# A minibinder for an actinomycete GNAT acetyltransferase

The target was an acetyltransferase (GNAT) family protein from Actinomycetes.

Target sequence: MIETQLLDPDDWRLWRQLRHAALREAPSAFGSTYGEWSGAGDTEERWRARLSQVPLNIVLRLDGAPVGMVSGLVRVDDVVELTSMWVAPAGRGKGIGDTAVRAVVDWAGERDVILSVKTGNEPAIRLYRRNGFVDVGPSPEDSGERLMRRRRASTRRP

Starting binder: MKTAEELIAELLDAIDNIDDDSSDEDISAVMEFALDYLENHGAALIIPDYTRVRMFFYRYVGRVDPELAEEVFALLWEQRKNYQ

A model of the two together, with the target as the first chain:
Amino acid sequence: MIETQLLDPDDWRLWRQLRHAALREAPSAFGSTYGEWSGAGDTEERWRARLSQVPLNIVLRLDGAPVGMVSGLVRVDDVVELTSMWVAPAGRGKGIGDTAVRAVVDWAGERDVILSVKTGNEPAIRLYRRNGFVDVGPSPEDSGERLMRRRRASTRRP
Amino acid sequence: MKTAEELIAELLDAIDNIDDDSSDEDISAVMEFALDYLENHGAALIIPDYTRVRMFFYRYVGRVDPELAEEVFALLWEQRKNYQ
Repeated sequence: MIETQLLDPDDWRLWRQLRHAALREAPSAFGSTYGEWSGAGDTEERWRARLSQVPLNIVLRLDGAPVGMVSGLVRVDDVVELTSMWVAPAGRGKGIGDTAVRAVVDWAGERDVILSVKTGNEPAIRLYRRNGFVDVGPSPEDSGERLMRRRRASTRRP
Repeated sequence: MKTAEELIAELLDAIDNIDDDSSDEDISAVMEFALDYLENHGAALIIPDYTRVRMFFYRYVGRVDPELAEEVFALLWEQRKNYQ
């Protein structure tokens, strides 16, 4: 059974656990590194600040086990940015990624959703495409990443 | 001497007053302010303020000073570790 868990700053230990696992397992998928969030950078204050400053933080559970994460924030132009997306190897191929993406899309409501993804990450690109995202060009911050955008869906039926 | 908190409020106000009809000179002046802030006070940026500064550069650096893009995004990179 796939479940979503909304986190607040008091859940920082769970977020830290998954974030550390993600940064170790898929270091090329993130802008951050494991080193930046370990040692001196691994403080309760910093983890709590991350969870308070980003309004949507979700852990995905498979049969009670935490196996994924995703975050969302609202840009000043009213577009939701999907970030911090990761599914542990144990959760892959079981719909965890789709559940994570849908949770952010549902939270976005009438807003568009945008994300950045590494050019060679075909499994993630396929996941986003089947959830309505289209490639809209290179990331201005990193030539190795593409921006993908989902336009809000019309609720009117002919 | 203004604090980082006072300066970010002024910078965000300056950014909010820029639109596509603003002159390149006015945009460049706000861009110089943003760069100076990132160099001297970047560690004080909270994520919501960082995203507003980043969006400003996304929108305008290519129009007014494309040669600065590499330097701009290197300075923004230091803060993105809190973002992703």

All structures and outcomes described here were predicted by computer, and none was measured experimentally.

## Trial 1

Replacing F with K at position 73 raised predicted affinity, and the variant became the parent for the next trial. In binder helix 4, phenylalanine had rested against target loop residues P140 and E141, which lysine only grazed. Binder K81 also lost a backbone hydrogen bond to target S32. The target loop is acidic, so a positive charge may have suited it better than an aromatic ring.

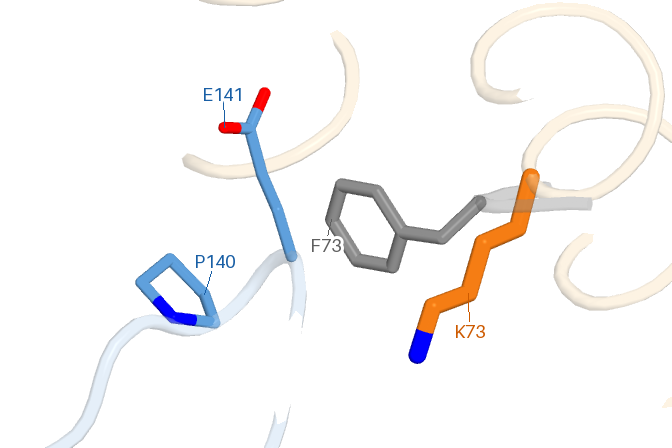
F to K at position 73, with the old side chain in gray, the new one in orange and target P140 and E141 in blue. Dashes in these pictures mark polar contacts in a single prediction; only those that persist from model to model count as bonds in the text.

## Trial 2

With I to V at position 47, the modelled interaction got weaker, and the parent was kept. This helix 3 isoleucine had contacted target Q53 and V54 and made a backbone hydrogen bond to Q53. Valine touched target Q53 and L73 but lost that bond, while binder Y83 lost its hydrogen bond to target E81. The shorter side chain probably changed how the binder sat.

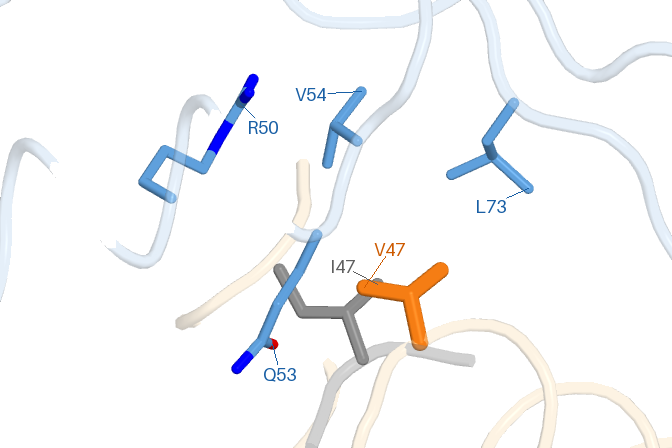
I to V at position 47, with target R50, Q53, V54 and L73.

## Trial 3

Combining I to L at position 47 with R to V at position 54 made predicted affinity fall sharply, so neither was retained. In the parent, binder I47 lay against target Q53 and V54, and binder R54 formed salt bridges with target E81 and E141. The variant could not be placed reliably. Loss of the charge was a plausible cause, but this trial did not separate the replacements.

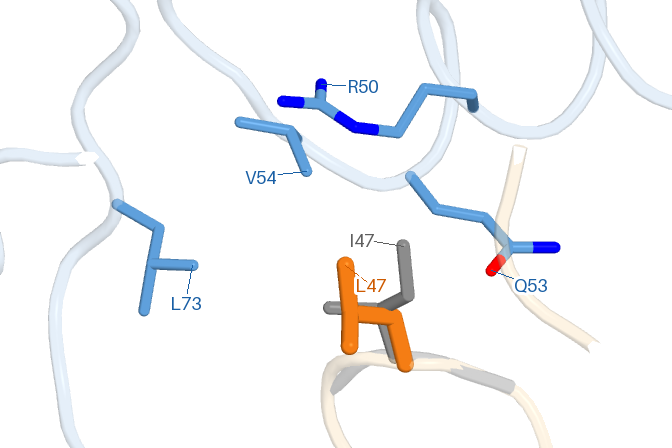
I to L at position 47, overlaid on the parent's pose, with target R50, Q53, V54 and L73.

## Trial 4

R to M at position 54 was far inferior by the score and was dropped. Methionine is long and flexible but uncharged, so it could not supply the salt bridges from helix 3 to target E81 and E141. No dependable binding arrangement emerged, suggesting that these charge pairs anchored the binder.

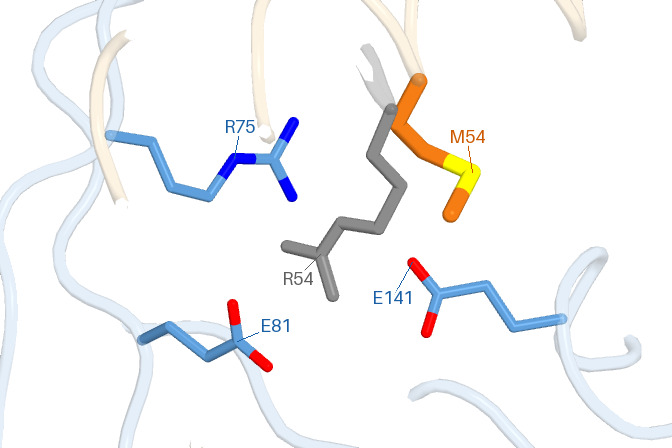
R to M at position 54, with target R75, E81 and E141.

## Trial 5

The variant with Y to K at position 83 was expected to be a much weaker binder and was set aside. At the end of helix 4, tyrosine had lain against target L73, E81 and T83 and hydrogen-bonded to E81. With lysine, the binder's placement was uncertain. A positive charge apparently could not substitute for a broad ring with a polar tip, even beside a glutamate.

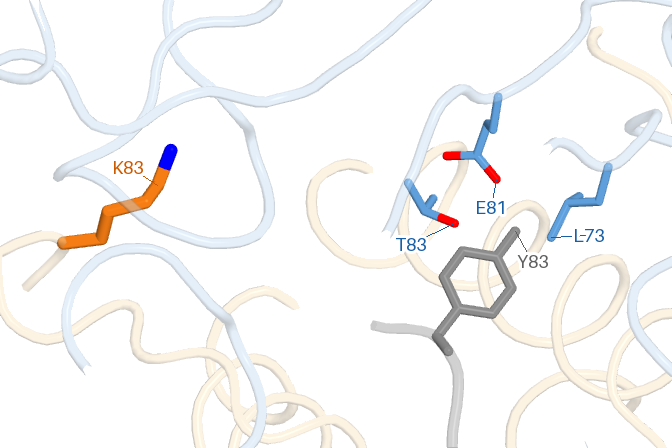
Y to K at position 83, overlaid on the parent's pose, with target L73, E81 and T83.

## Trial 6

W to K at position 77 strengthened the modelled interaction and joined K73 in the new parent. The helix 4 tryptophan had leaned on target D142, whereas lysine made no lasting contact. Elsewhere, binder P48 regained contact with target Q53. The contacts explained little, though lysine may have complemented the acidic loop from a distance.

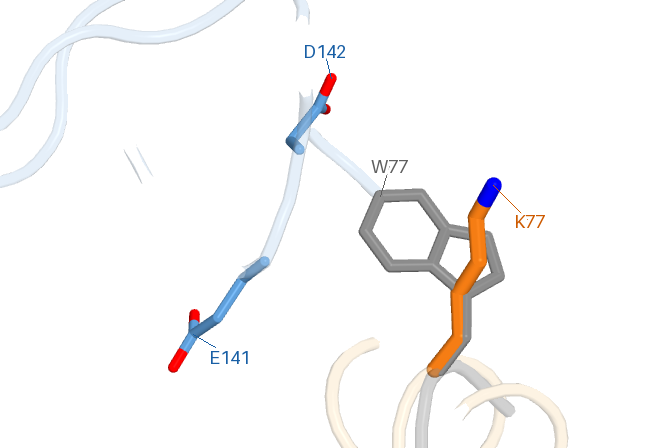
W to K at position 77, with target E141 and D142.

## Trial 7

T to L at position 51 left predicted affinity about the same, and the parent stood. Both side chains reached from helix 3 to target L73. Binder Y58 gained a hydrogen bond to target E141 and binder K73 settled against the same loop, but binder M55 lost contact with target R75. These shifts may have offset one another.

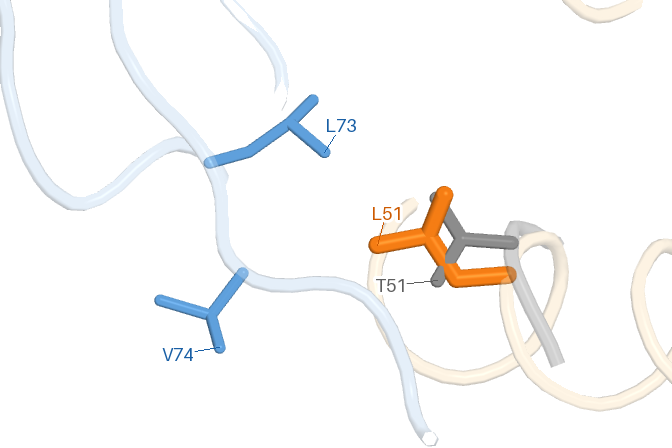
T to L at position 51, with target L73 and V74.

## Trial 8

Together, R to Y at position 54 and K to H at position 81 greatly weakened the modelled interaction and were discarded. Binder R54 had paired with target E81 and E141, and binder K81, in helix 4, with target E36. Tyrosine is neutral and histidine mostly so, making both poor salt-bridge partners. The variant had no trustworthy placement, and each replacement's share of the loss was unknown.

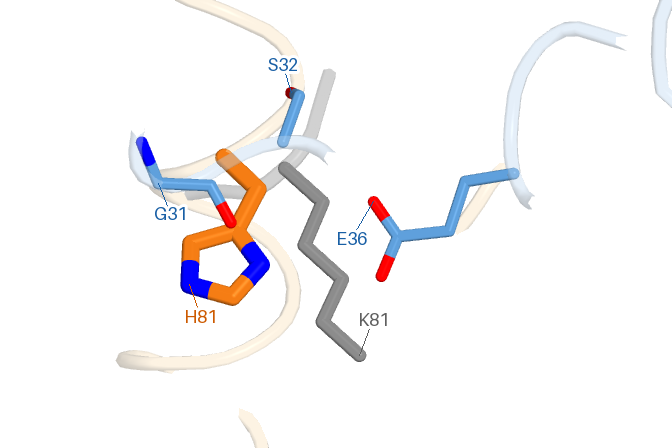
K to H at position 81, with target G31, S32 and E36.

## Trial 9

After Q to W at position 84, predicted affinity fell steeply, so glutamine stayed. The binder's terminal residue kept its backbone hydrogen bond to target R19 and added backbone bonding to target S32. Its new ring lay on target L73, while binder Y83 lost both its L73 contact and its hydrogen bond to target E81. Tryptophan seemed to have displaced a more valuable neighbor.

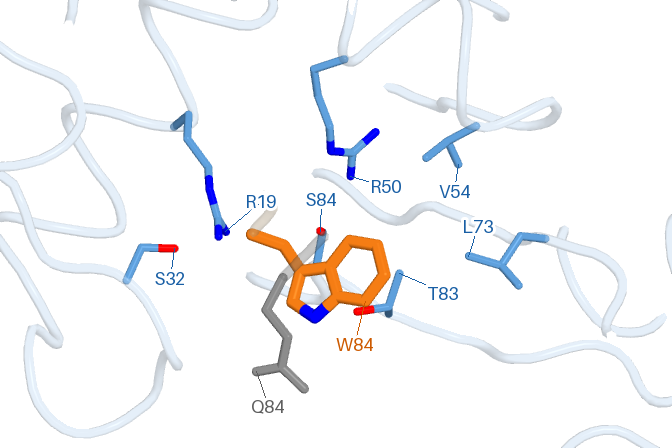
Q to W at position 84, with target residues including R19, S32 and L73.

## Trial 10

Pairing I to V at position 47 with N to D at position 82 was far inferior by the score, and the parent was retained. Binder I47 had contacted target Q53 and V54, and binder N82, in helix 4, had hydrogen-bonded to target R46. Aspartate might in principle pair with that arginine, but the complex was too uncertain to interpret. Valine alone had cost less in an earlier parent, hinting that aspartate added to the loss.

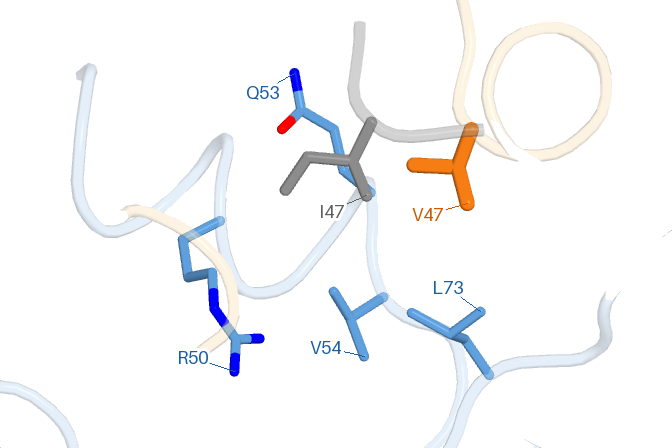
I to V at position 47, with target R50, Q53, V54 and L73.

## Trial 11

Y to F at position 58 and K to E at position 81 lowered predicted affinity greatly and were not kept. In helix 3, phenylalanine preserved tyrosine's packing against target P140 and E141. At binder position 81, however, a salt bridge to target E36 gave way to two neighboring negative charges. Repulsion was the likelier cause, although neither replacement was tested alone. A new salt bridge between binder K77 and target D142 did not compensate.

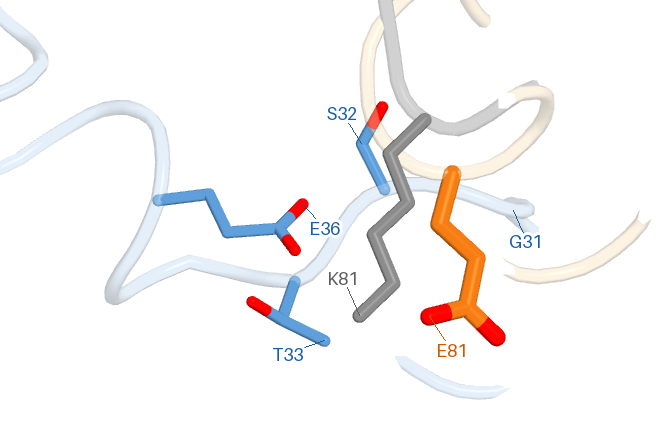
K to E at position 81, with target G31, S32, T33 and E36.

## Trial 12

A to E at position 74 was roughly level with the parent by the score and was not adopted. Neither side chain at this helix 4 site held a persistent target contact. Elsewhere, binder R54 lost its salt bridge to target E141 while binder Y58 and K73 gained contacts with that glutamate, perhaps an even exchange.

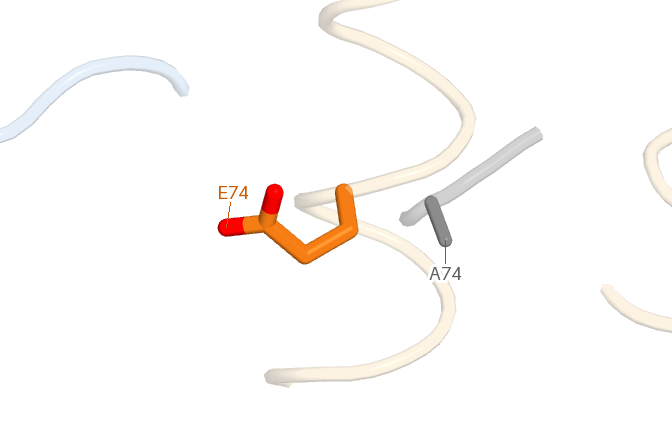
A to E at position 74, with no target residue near enough to draw.

## Trial 13

With R to P at position 80, the design was expected to be a far weaker binder, and arginine was retained. It had formed salt bridges with target E141, D142 and E145, and the variant found no reliable position on the target. Proline removed the charge and probably also distorted helix 4, since it lacks the backbone NH that helices use for hydrogen bonding.

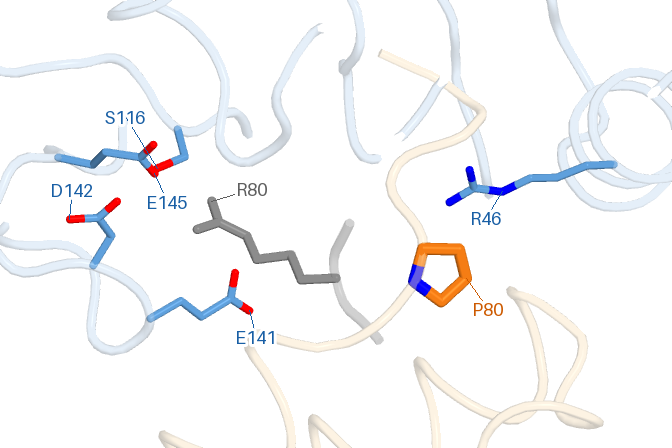
R to P at position 80, overlaid on the parent's pose, with target residues including E141, D142 and E145.

## Trial 14

M to Q at position 55 made the modelled interaction much weaker and was rejected. Methionine had extended from helix 3 across target R75, V76 and D77, whereas glutamine only brushed R75 and D77. Because the two side chains are similar in size, the loss probably reflected a need for nonpolar surface against V76.

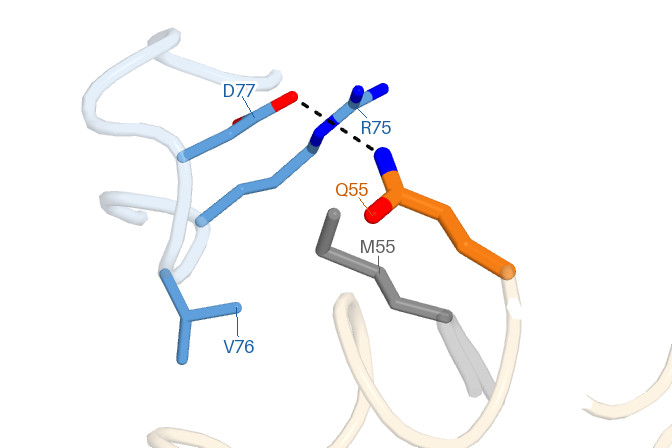
M to Q at position 55, with target R75, V76 and D77.

## Trial 15

I to Y at position 47 together with N to W at position 82 was inferior by the score, leaving the parent unchanged. Tyrosine reached target P55 and L73 and hydrogen-bonded to the target V74 backbone, but lost the backbone bond to target Q53. Tryptophan traded the hydrogen bond to target R46 for packing against target W37 and R46 and a backbone bond to R50. Binder Y83 again lost its hydrogen bond to target E81, so the added bulk may have disturbed the fit.

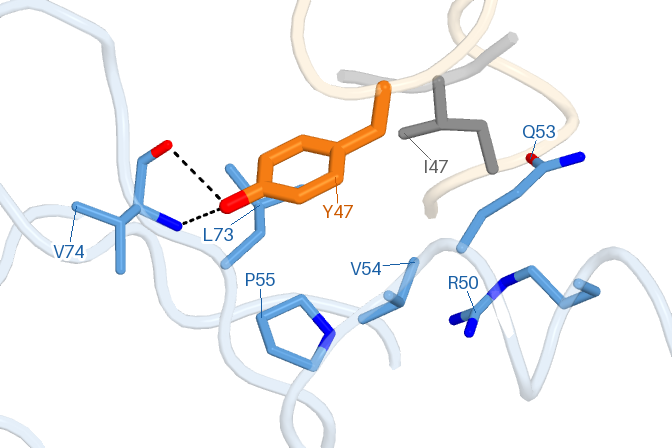
I to Y at position 47, with target residues including Q53, P55, L73 and V74.

## Trial 16

N to A at position 82 reduced predicted affinity and was not carried forward. Alanine could not reproduce the hydrogen bond to target R46 and made only glancing contact with target W37 and R50. The neutral amide of asparagine thus appeared useful here.

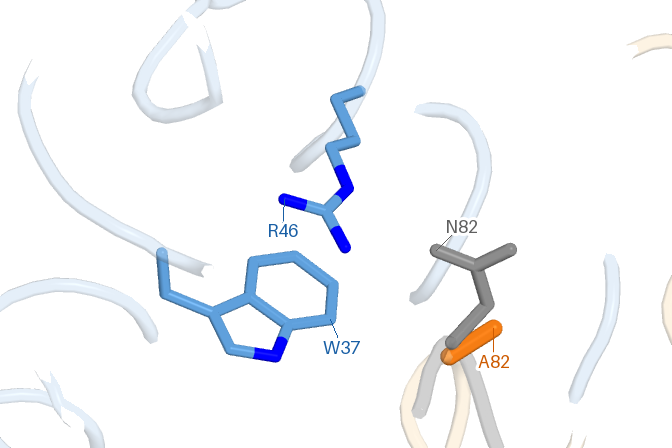
N to A at position 82, with target W37 and R46.

## Trial 17

T to L at position 51 combined with M to F at position 55 raised predicted affinity greatly, and both were kept. Leucine maintained contact with target L73, while phenylalanine covered target V76 and D77. Binder Y58 gained a hydrogen bond to the target P140 backbone. Leucine alone had changed little in trial 7, which pointed to phenylalanine, by itself or in cooperation with leucine. Its rigid, nonpolar ring may have fitted V76 better than flexible methionine or polar glutamine.

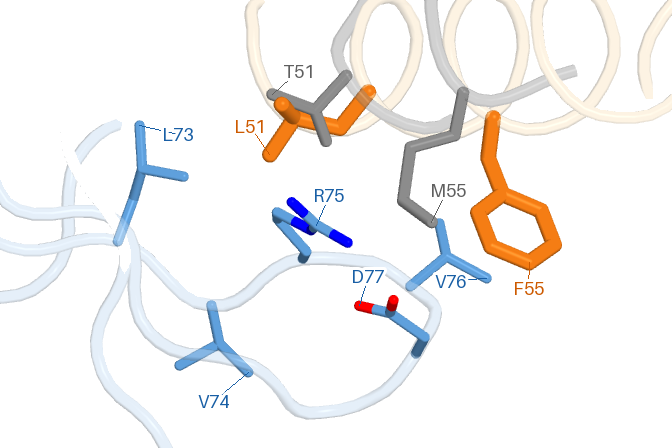
T to L at position 51 and M to F at position 55, with target L73, V74, R75, V76 and D77.

## The best design and what the predictions favor

The trial 17 variant was best overall and was expected to be a much stronger binder than the start. It carried L51, F55, K73 and K77.

Final binder: MKTAEELIAELLDAIDNIDDDSSDEDISAVMEFALDYLENHGAALIIPDYLRVRFFFYRYVGRVDPELAEEVKALLKEQRKNYQ

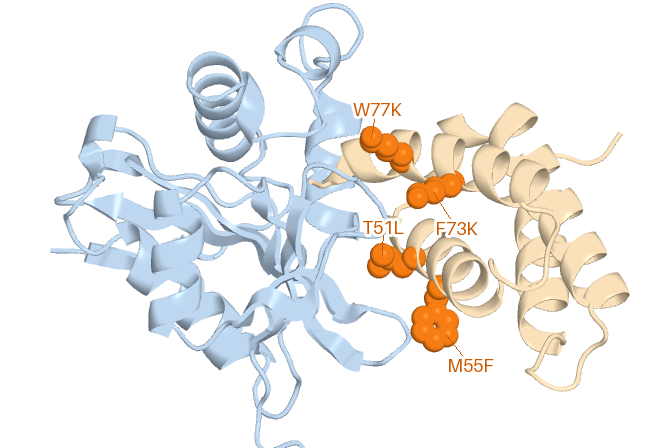
The final complex, with the target in pale blue, the binder in pale orange and side chains that differ from the start as orange spheres.

The predictions favor positive charge facing the target's acidic residues: binder R54 toward target E81 and E141, binder R80 toward target E141 and E145, and binder K81 toward target E36. Near the acidic loop, they prefer lysine to the original aromatic residues at binder positions 73 and 77.

They also favor well-fitted nonpolar side chains, with binder I47 against target Q53 and V54, and binder F55, accompanied by L51, along the target stretch from L73 to D77. Near the binder's end, they favor the amide of N82 for target R46, and the ring and hydroxyl of Y83 for target L73 and E81.

They disfavor neutralizing or reversing the anchoring charges, proline at binder position 80, glutamine at 55, and added bulk that pulls binder Y83 from its partners, as tryptophan at 84 appeared to do.